Engineer: The target is a CULT domain-containing protein from Myxococcota, possibly just one domain of it.

Target sequence: MLLDRERDRRSAPATIDKTADDEGEHSLVCIVCEHRISDTSHRIEMAGAHEHTFVNPNGIVHHIGCFNAAPGCGYVGDTETAFSWFPGWTWQVAVCGKCRALVGWIFRNAGEQFHGLILAALRET

Starting binder: MDEEKKRQFRNQIAGFYLALTGDAEGAREAKRIADENPDDILELIRLFRDEFEPGSPGARAFDVLEELYETYEEDPDGFEEAFLEYLAKLARMQ

This is the structural model for those sequences.
Amino acid sequence: MLLDRERDRRSAPATIDKTADDEGEHSLVCIVCEHRISDTSHRIEMAGAHEHTFVNPNGIVHHIGCFNAAPGCGYVGDTETAFSWFPGWTWQVAVCGKCRALVGWIFRNAGEQFHGLILAALRET
Amino acid sequence: MDEEKKRQFRNQIAGFYLALTGDAEGAREAKRIADENPDDILELIRLFRDEFEPGSPGARAFDVLEELYETYEEDPDGFEEAFLEYLAKLARMQ
């Protein structure tokens, strides 16, 4: 498990300085239909890292990045409380708002939220 | 099933393949092929399944998707709901 109790005190309000590597923000678009999902200014760290690799019990690998906003997403299905990658956070499937392809999950806790977006589902432009 | 729902399913199935493999080129290619034959969602599912090694986690995931589609063949909202429930189960961690 990459997560510990420090996650409950969210380090994320102090968003990672995303401009250290860029002269400006770059769009992150859906790889299937090019709908804008988010951008590089929304990258954050959760549990000490931006990127996480999770393997579920069926051997499926998810490689995600954490984002404080993903305005291009739609959300589908019920909010789930069990078996979250980020303990204490509920989660819901996030899809591209235009083509509805899976792009990740939204995580929520006490009025706060972030997205775990599947990095392979996004293209930086 | 109306044409918009079929297009939605083709995109969702291609996105699922991408999420399992990280293969954006394969997902775009299969979607392009499916857009040329829009009424055959089941064939799209089988096309993606055949890209995986038999018995692999990806092949098993697409076997489940094929079964869901066949179970809900005249109930597209039921298929989408069942597919989303399956996606939720795949997100669960240890």
């Amino acid at each position: 498990m990459l997560l510990d109790r420090e996650r409950d005190r969210r380090s994320a309000p102090a968003t990672i300085d995303k401009t250290a590597d860029d002269e400006g923000e770059h769009s992150l678009v859906c790889i299937v239909c090019e709908h804008r999902i988010s951008d590089t200014s929304h990258r954050i760290e959760m549990a000490g890292a931006h990127e996480h690799t999770f393997v579920n019990p069926n051997g499926i690998v998810h490689h995600i990045g954490c984002f404080n906003a993903a305005p291009g997403c739609g959300y589908v299905g019920d909010t789930e409380t069990a078996f979250s990658w980020f303990p204490g956070w509920t989660w819901q499937v996030a899809v591209c708002g235009k083509c509805r392809a899976l792009v990740g999950w939204i995580f929520r806790n006490a009025g706060e939220q972030f997205h775990g977006l599947i990095l392979a589902a996004l293209r930086e432009t | 099933m109306d044409e918009e729902k079929k297009r939605q399913f083709r995109n969702q199935i291609a996105g699922f393949y991408l999420a399992l493999t990280g293969d954006a080129e394969g997902a775009r290619e299969a979607k392009r092929i499916a857009d040329e034959n829009p009424d055959d969602i089941l064939e799209l599912i089988r096309l993606f399944r055949d890209e995986f090694e038999p018995g692999s986690p990806g092949a098993r995931a697409f076997d489940v998707l094929e079964e869901l589609y066949e179970t809900y063949e005249e109930d597209p909202d039921g298929f989408e709901e069942a597919f989303l429930e399956y996606l939720a189960k795949l997100a669960r961690m240890q």

Analyst: All structures and outcomes here come from computation, not from measurement.

Engineer: The first variant changes the binder's glutamine 12 to asparagine. What happens?

Analyst: In helix 1, Gln12 lies against the target's Arg100 and hydrogen-bonds to its backbone. Computed binding is about the same, so the start remains the best design so far. The shorter Asn12 only grazes Arg100, suggesting that the hydrogen bond is dispensable.

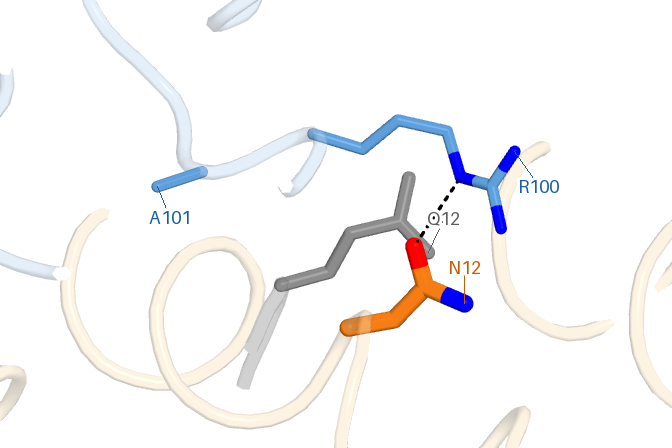
Glutamine 12 to asparagine near the target's Arg100 and Ala101, with the old side chain gray, the new one orange and target residues blue. These views use one predicted model apiece and draw its polar contacts as dashes; some don't hold up in repeat predictions, and the text doesn't count them.

Engineer: What about alanine 91 to glycine?

Analyst: Ala91, in helix 5, rests against the target's Trp91 and Trp105. Predicted binding hardly moves, and the edit is dropped. Gly91 only brushes the target's Trp85 and Trp105, so the methyl group seems to add little in this pose.

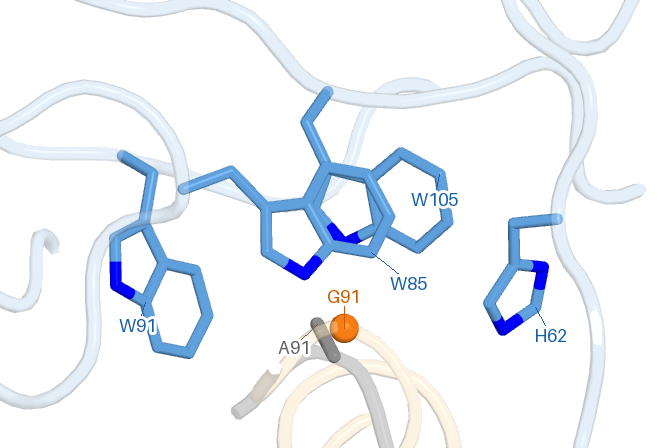
Alanine 91 to glycine, with the target's His62, Trp85, Trp91 and Trp105.

Engineer: And arginine 92 to glycine?

Analyst: Arg92, in the binder's tail, forms a salt bridge with the target's Glu80 and leans on its Trp91. This variant is predicted to bind far better and becomes the best design so far. Gly92 makes a backbone hydrogen bond to the target's Asn56, while helix 5 gains packing on the target's Val76 and Arg100. Shedding a long side chain probably lets this end settle more closely, outweighing the lost salt bridge.

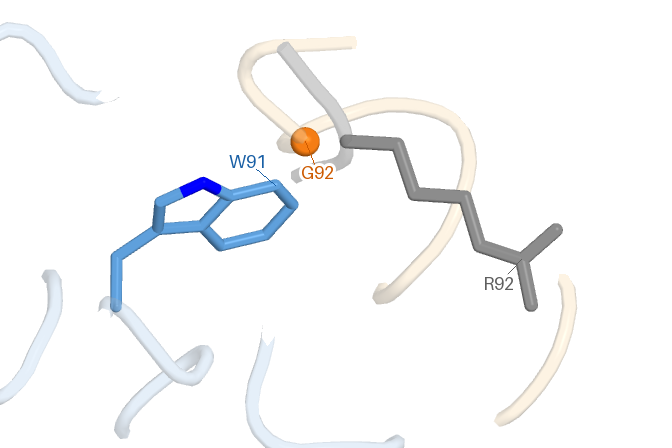
Arginine 92 to glycine beside the target's Trp91, with the old binder superimposed on the new pose.

Engineer: From there, lysine 89 to arginine?

Analyst: Lys89, in helix 5, has only a glancing contact with the target's Asn58. Computed binding holds level, and lysine stays. Arginine is just as peripheral and keeps the same charge.

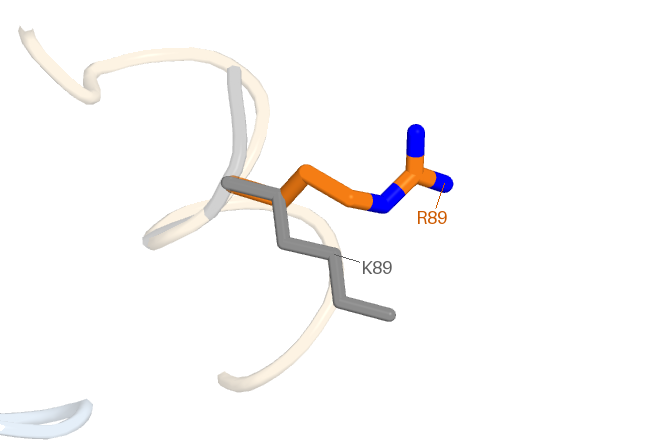
Lysine 89 to arginine, with no target residue near enough to draw.

Engineer: How about alanine 91 to leucine with glycine 92 to glutamate?

Analyst: Ala91 now sits against the target's Leu102 and makes a backbone hydrogen bond to Trp105, while Gly92 bonds to Asn56. The pair is predicted to bind worse and is discarded. Leu91 contacts the target's Leu102 and Trp105, and Glu92 keeps the Asn56 bond and reaches its Trp91. However, helix 5 loses its recently gained packing on Val76 and Arg100, perhaps because the added bulk shifts it.

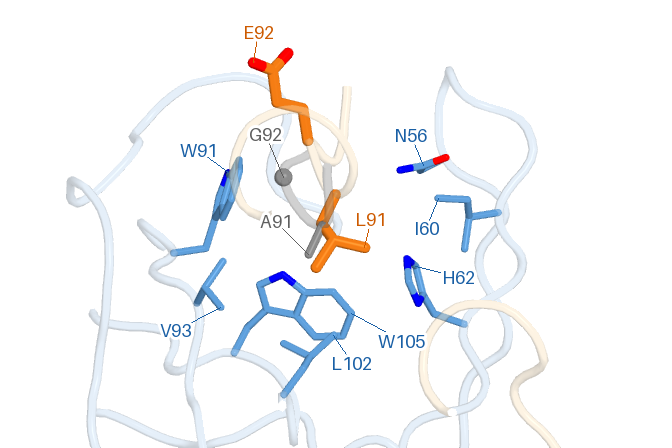
Alanine 91 to leucine and glycine 92 to glutamate, among the target's Asn56, Trp91, Leu102 and Trp105.

Engineer: What of leucine 18 to arginine, aspartate 23 to asparagine and leucine 90 to methionine?

Analyst: Leu18, in helix 1, covers the target's Ala120 and Ala121, and the loop residue Asp23 grazes Ala120. Leu90, in helix 5, lies on the target's Asn58 and Ile60, with backbone hydrogen bonds to Asn56 and Asn58. Computed binding goes down sharply, and none is kept. No reliable pose emerges. A charge on the nonpolar alanine patch is a plausible cause, though no edit is isolated.

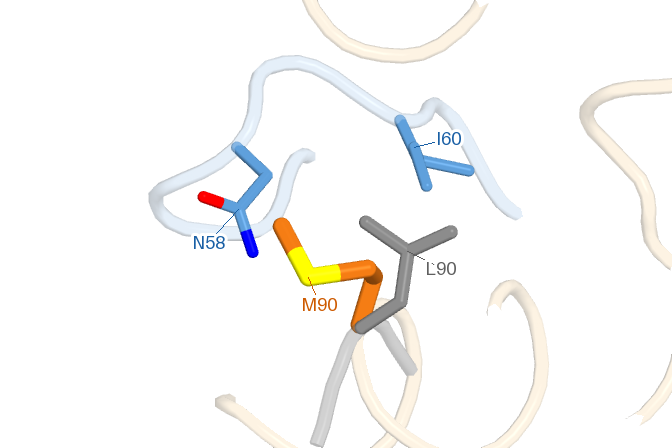
Leucine 90 to methionine, beside the target's Asn58 and Ile60.

Engineer: And alanine 91 to serine?

Analyst: Ala91 still engages the target's Leu102 and Trp105. With serine the design is predicted to bind worse, so alanine stays. Both contacts survive, but the binder's Ala88 leaves the target's Val76. A hydroxyl may be poorly accommodated in these nonpolar surroundings.

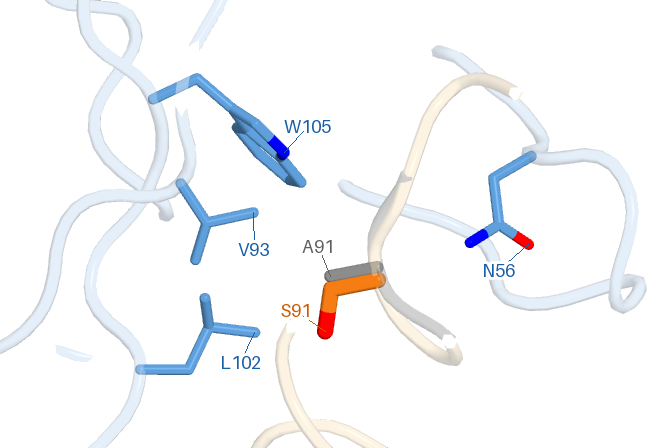
Alanine 91 to serine, with the target's Asn56, Val93, Leu102 and Trp105.

Engineer: Suppose we change leucine 87 to phenylalanine and leucine 90 to phenylalanine?

Analyst: Leu87, in helix 5, meets the target's Leu102, and Leu90 lies over Asn58 and Ile60. The result is a large drop in computed binding, and both leucines stay. Phe87 still meets Leu102, but Phe90 misses Ile60, and the binder's Leu84, Ala88 and Ala91 all lose packing. The rings may be too bulky for the helix to seat properly.

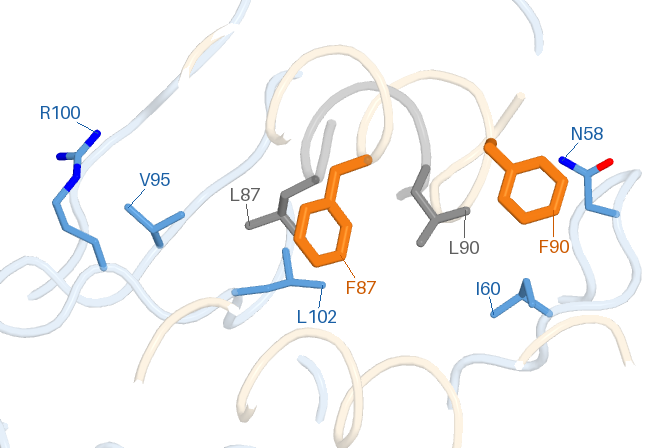
Leucine 87 to phenylalanine and leucine 90 to phenylalanine, near the target's Asn58, Ile60 and Leu102.

Engineer: What about glycine 15 to isoleucine with glutamine 94 to tyrosine?

Analyst: Gly15, in helix 1, skims the target's Val32 and Ala101, while the terminal Gln94 rests on its Ala82 and Phe83. This variant is predicted to bind far worse and is set aside. The binder cannot be placed with confidence. There may be no room for a large side chain at 15, although the tyrosine could also be responsible.

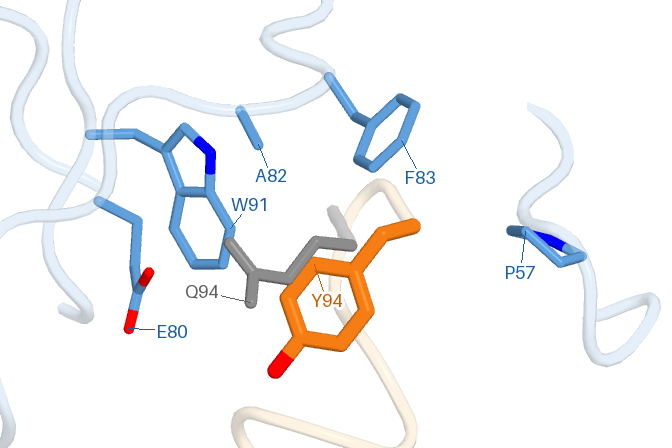
Glutamine 94 to tyrosine, near the target's Ala82, Phe83 and Trp91.

Engineer: And asparagine 11 to leucine, glycine 15 to phenylalanine and alanine 91 to glycine?

Analyst: Asn11, in helix 1, contacts the target's Val32 and Cys99. Gly15 skims Val32 and Ala101, and Ala91 engages Leu102 and Trp105. Computed binding goes down steeply, so these are dropped. Again there is no dependable pose. Bulk at 15 is shared with the previous variant, which makes crowding a suspect without proving it.

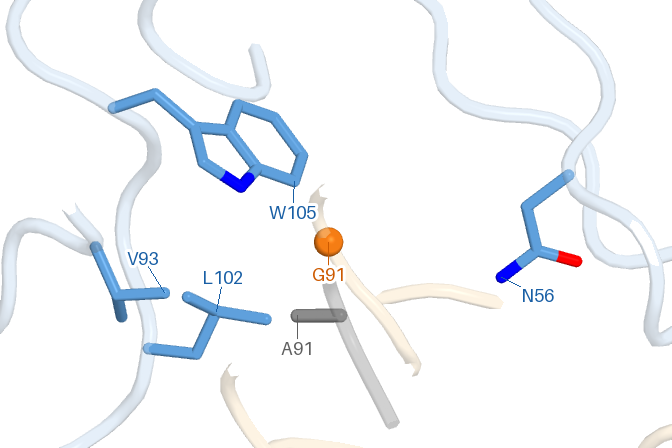
Alanine 91 to glycine, with the target's Asn56, Val93, Leu102 and Trp105.

Engineer: How does asparagine 11 to glutamine fare with glutamine 94 to asparagine?

Analyst: Asn11 sits by the target's Val32 and Cys99, and Gln94 by Ala82 and Phe83. Computed binding goes up, making this the best design so far. Gln11 keeps the same partners, while Asn94 holds Phe83 and trades Ala82 for the target's Trp91. The shorter amide may fit those rings better, but either edit could account for the gain.

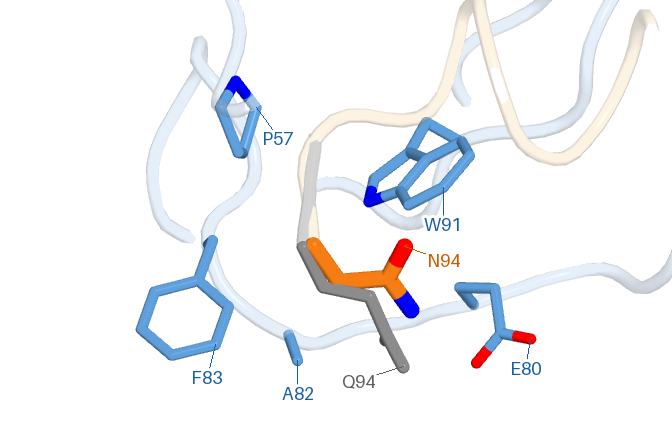
Glutamine 94 to asparagine, near the target's Ala82, Phe83 and Trp91.

Engineer: Building on that, leucine 87 to isoleucine?

Analyst: Leu87's partner is the target's Leu102. The variant is predicted to bind about equally well, and leucine is retained. Ile87 keeps that contact, and the binder's Ala91 picks up the target's Val93. Similar size and nonpolar character apparently suffice.

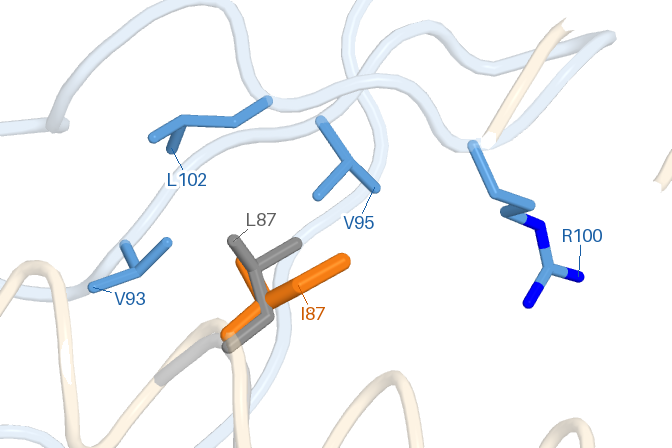
Leucine 87 to isoleucine, with the target's Val93, Val95, Arg100 and Leu102.

Engineer: And methionine 93 to proline?

Analyst: Met93, in the tail, nestles among the target's Ser84, Trp85, Trp91, Trp105 and Phe107. Computed binding goes down, so methionine stays. Proline keeps the tryptophans but loses Ser84 and Phe107, and helix 5 slips off the target's Val76 despite new hydrogen bonds elsewhere. A long, flexible side chain probably fills this aromatic pocket better than a short, rigid ring.

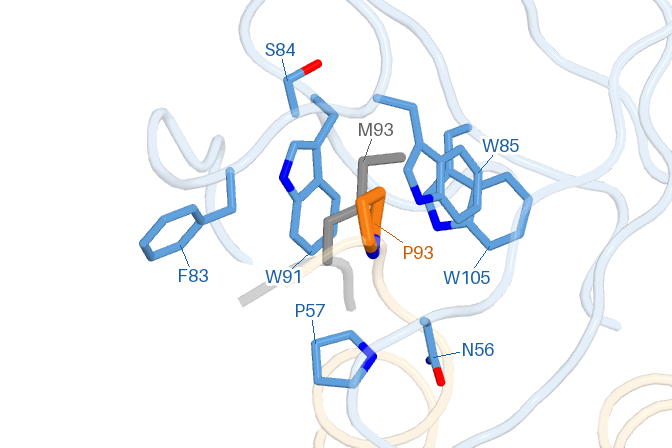
Methionine 93 to proline, among the target's Ser84, Trp85, Trp91 and Trp105.

Engineer: What about alanine 19 to glycine with glutamate 80 to serine?

Analyst: Ala19, in helix 1, touches the target's Leu102, and the binder's Glu80, in helix 5, forms a salt bridge with the target's Arg100. There is no real change in predicted binding, and neither is adopted. Gly19 makes only faint contacts, while Ser80 hydrogen-bonds to Arg100, which may partly replace the salt bridge.

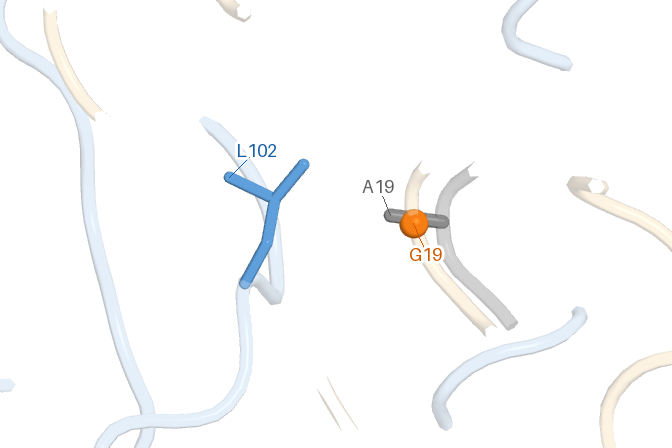
Alanine 19 to glycine, beside the target's Leu102.

Engineer: And glutamine 8 to leucine, leucine 84 to phenylalanine and leucine 87 to phenylalanine?

Analyst: Gln8, in helix 1, brushes the target's Lys98, Cys99 and Arg100. In helix 5, Leu84 spans the target's Val76 and Arg100, and Leu87 meets Leu102. The design is predicted to bind much worse, and all three are discarded. Leu8 stays marginal and both rings keep the old partners, so the contacts don't explain the drop. Phe87 also featured in an earlier large loss, though never alone.

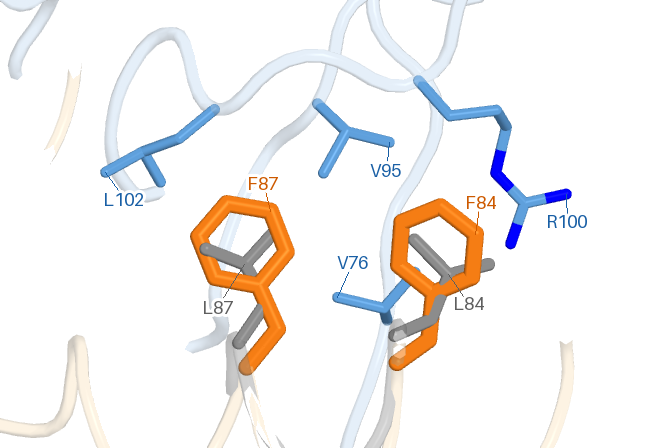
Leucine 84 to phenylalanine and leucine 87 to phenylalanine, near the target's Val76, Arg100 and Leu102.

Engineer: What does leucine 18 to isoleucine do?

Analyst: Leu18 lies on the target's Ala120 and Ala121. With isoleucine the design is predicted to bind better, and it becomes the best design so far. Ile18 keeps Ala120 and exchanges Ala121 for Ile31. The binder's Pro57 also reaches the target's Gly59, and Ala88 reaches its Val93. Branching nearer the backbone likely suits this nonpolar patch.

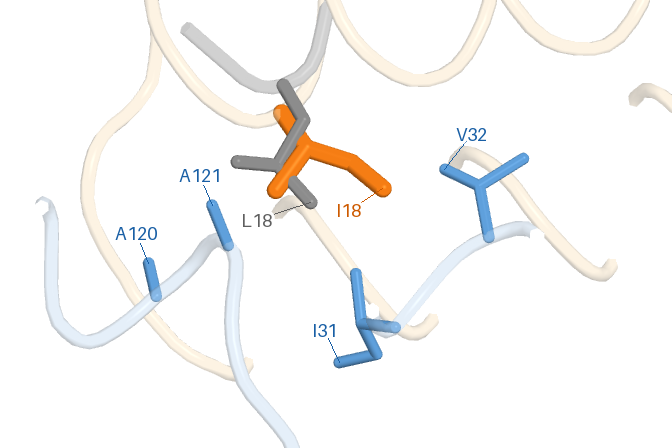
Leucine 18 to isoleucine, with the target's Ile31, Val32, Ala120 and Ala121.

Engineer: Then glutamine 12 to methionine, lysine 89 to arginine and leucine 90 to valine?

Analyst: Gln12 lies along the target's Arg100 and now hydrogen-bonds to the backbone of Cys99. Lys89 grazes Asn58, and Leu90 covers Asn58 and Ile60, its backbone bonded to Asn56 and Asn58. Computed binding goes up, and all three enter the best design so far. Met12 stays against Arg100, Arg89 adds a backbone hydrogen bond to Asn58, and Val90 keeps the backbone bonds without the packing. The smaller valine may let Ala91 settle, since it gains packing on the target's Val93 and Trp105. Arg89 alone was neutral earlier, but the credit here cannot be divided.

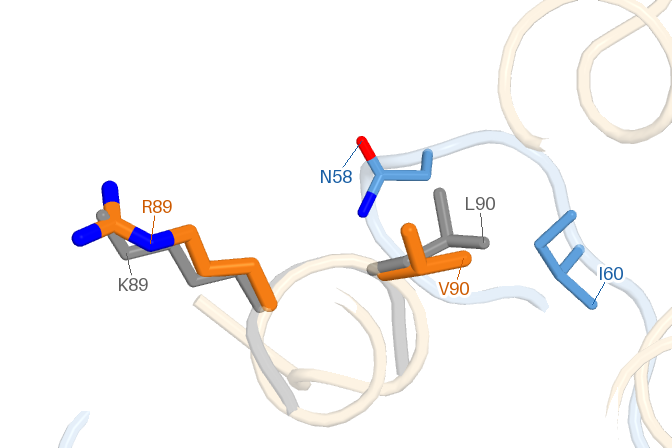
Lysine 89 to arginine and leucine 90 to valine, beside the target's Asn58 and Ile60.

Engineer: How about leucine 20 to lysine with leucine 87 to methionine?

Analyst: Leu20, in helix 1, rests on the target's Ile60, and Leu87 on Leu102. This pair is predicted to bind worse and is not kept. Both contacts persist, but Arg89 loses its bond to Asn58, and Ala91 leaves the target's Val93. Either a charge beside Ile60 or the altered shape at 87 could disturb the fit.

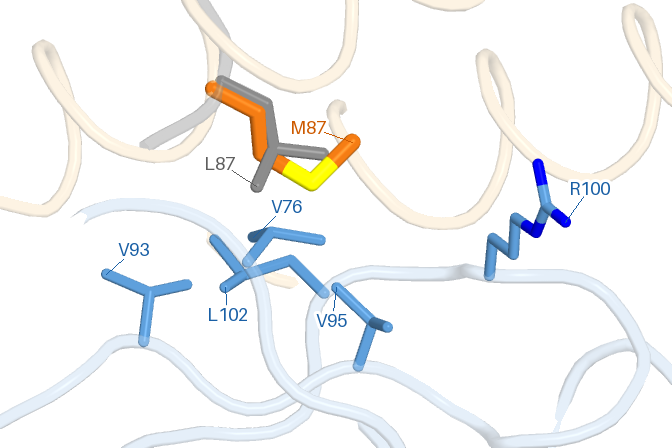
Leucine 87 to methionine, with the target's Val76, Val93, Val95 and Leu102.

Engineer: And isoleucine 18 to aspartate with valine 90 to leucine?

Analyst: Ile18 sits against the target's Ile31 and Ala120, while Val90's backbone bonds to Asn56 and Asn58. Computed binding goes down a long way, so neither is carried forward. Asp18 scarcely reaches its patch. Leu90 regains packing on Asn58 and Ile60, but Ala91 loses its packing on the target's Val93 and Trp105. Since earlier best designs tolerated Leu90, the charge at 18 is the likelier main cause.

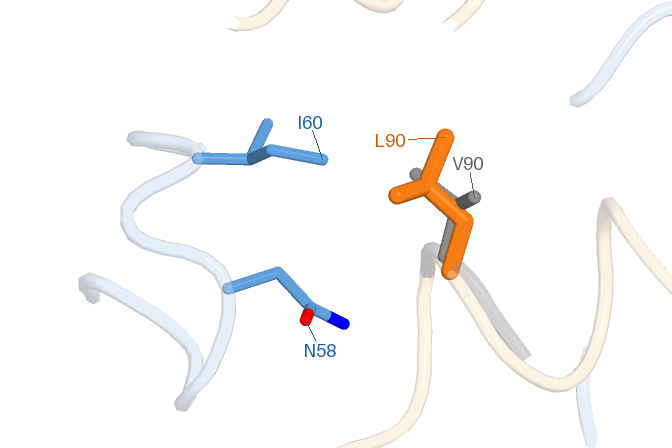
Valine 90 to leucine, beside the target's Asn58 and Ile60.

Engineer: Which design is best overall?

Analyst: The one carrying Gln11, Met12, Ile18, Arg89, Val90, Gly92 and Asn94. It is predicted to bind far better than the start, with a confidently modelled interface.

Final binder: MDEEKKRQFRQMIAGFYIALTGDAEGAREAKRIADENPDDILELIRLFRDEFEPGSPGARAFDVLEELYETYEEDPDGFEEAFLEYLARVAGMN

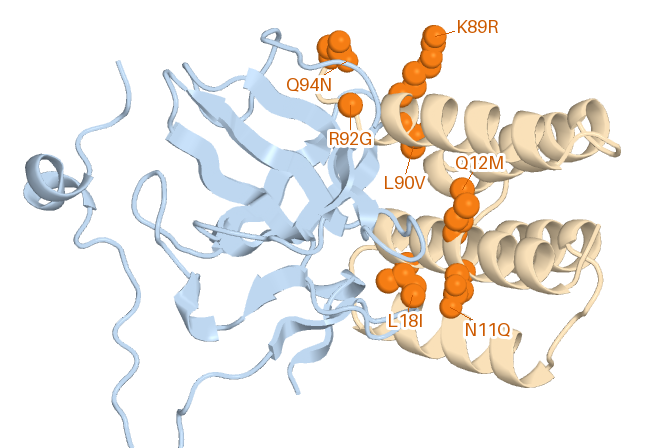
The final complex, with the target pale blue, the binder pale orange and side chains that differ from the start as orange spheres.

Engineer: So what does this target want from a binder?

Analyst: The predictions favor a close fit of helix 5 and the tail. Binder positions 89 to 92 offer backbone hydrogen bonds to the target's Asn56, Asn58 and Trp105. Glycine at 92 gives the largest predicted gain, alanine suits 91, and valine works at 90. Methionine at 93 fills the pocket of the target's Trp85, Trp91, Trp105 and Phe107. Leucine at 84 and leucine or isoleucine at 87 cover the target's Val76 and Leu102.

In helix 1, the predictions favor isoleucine at 18 against the target's Ile31 and Ala120, leucine at 20 against Ile60, and glycine at 15. Binder positions 12 and 80, facing the target's Arg100, seem more forgiving.

They disfavor arginine at 92, serine at 91 and proline at 93. On the weaker evidence of combined edits, they also argue against charge at 18 or 20, bulk at 15 or 91, and aromatic rings at 84, 87 and 90.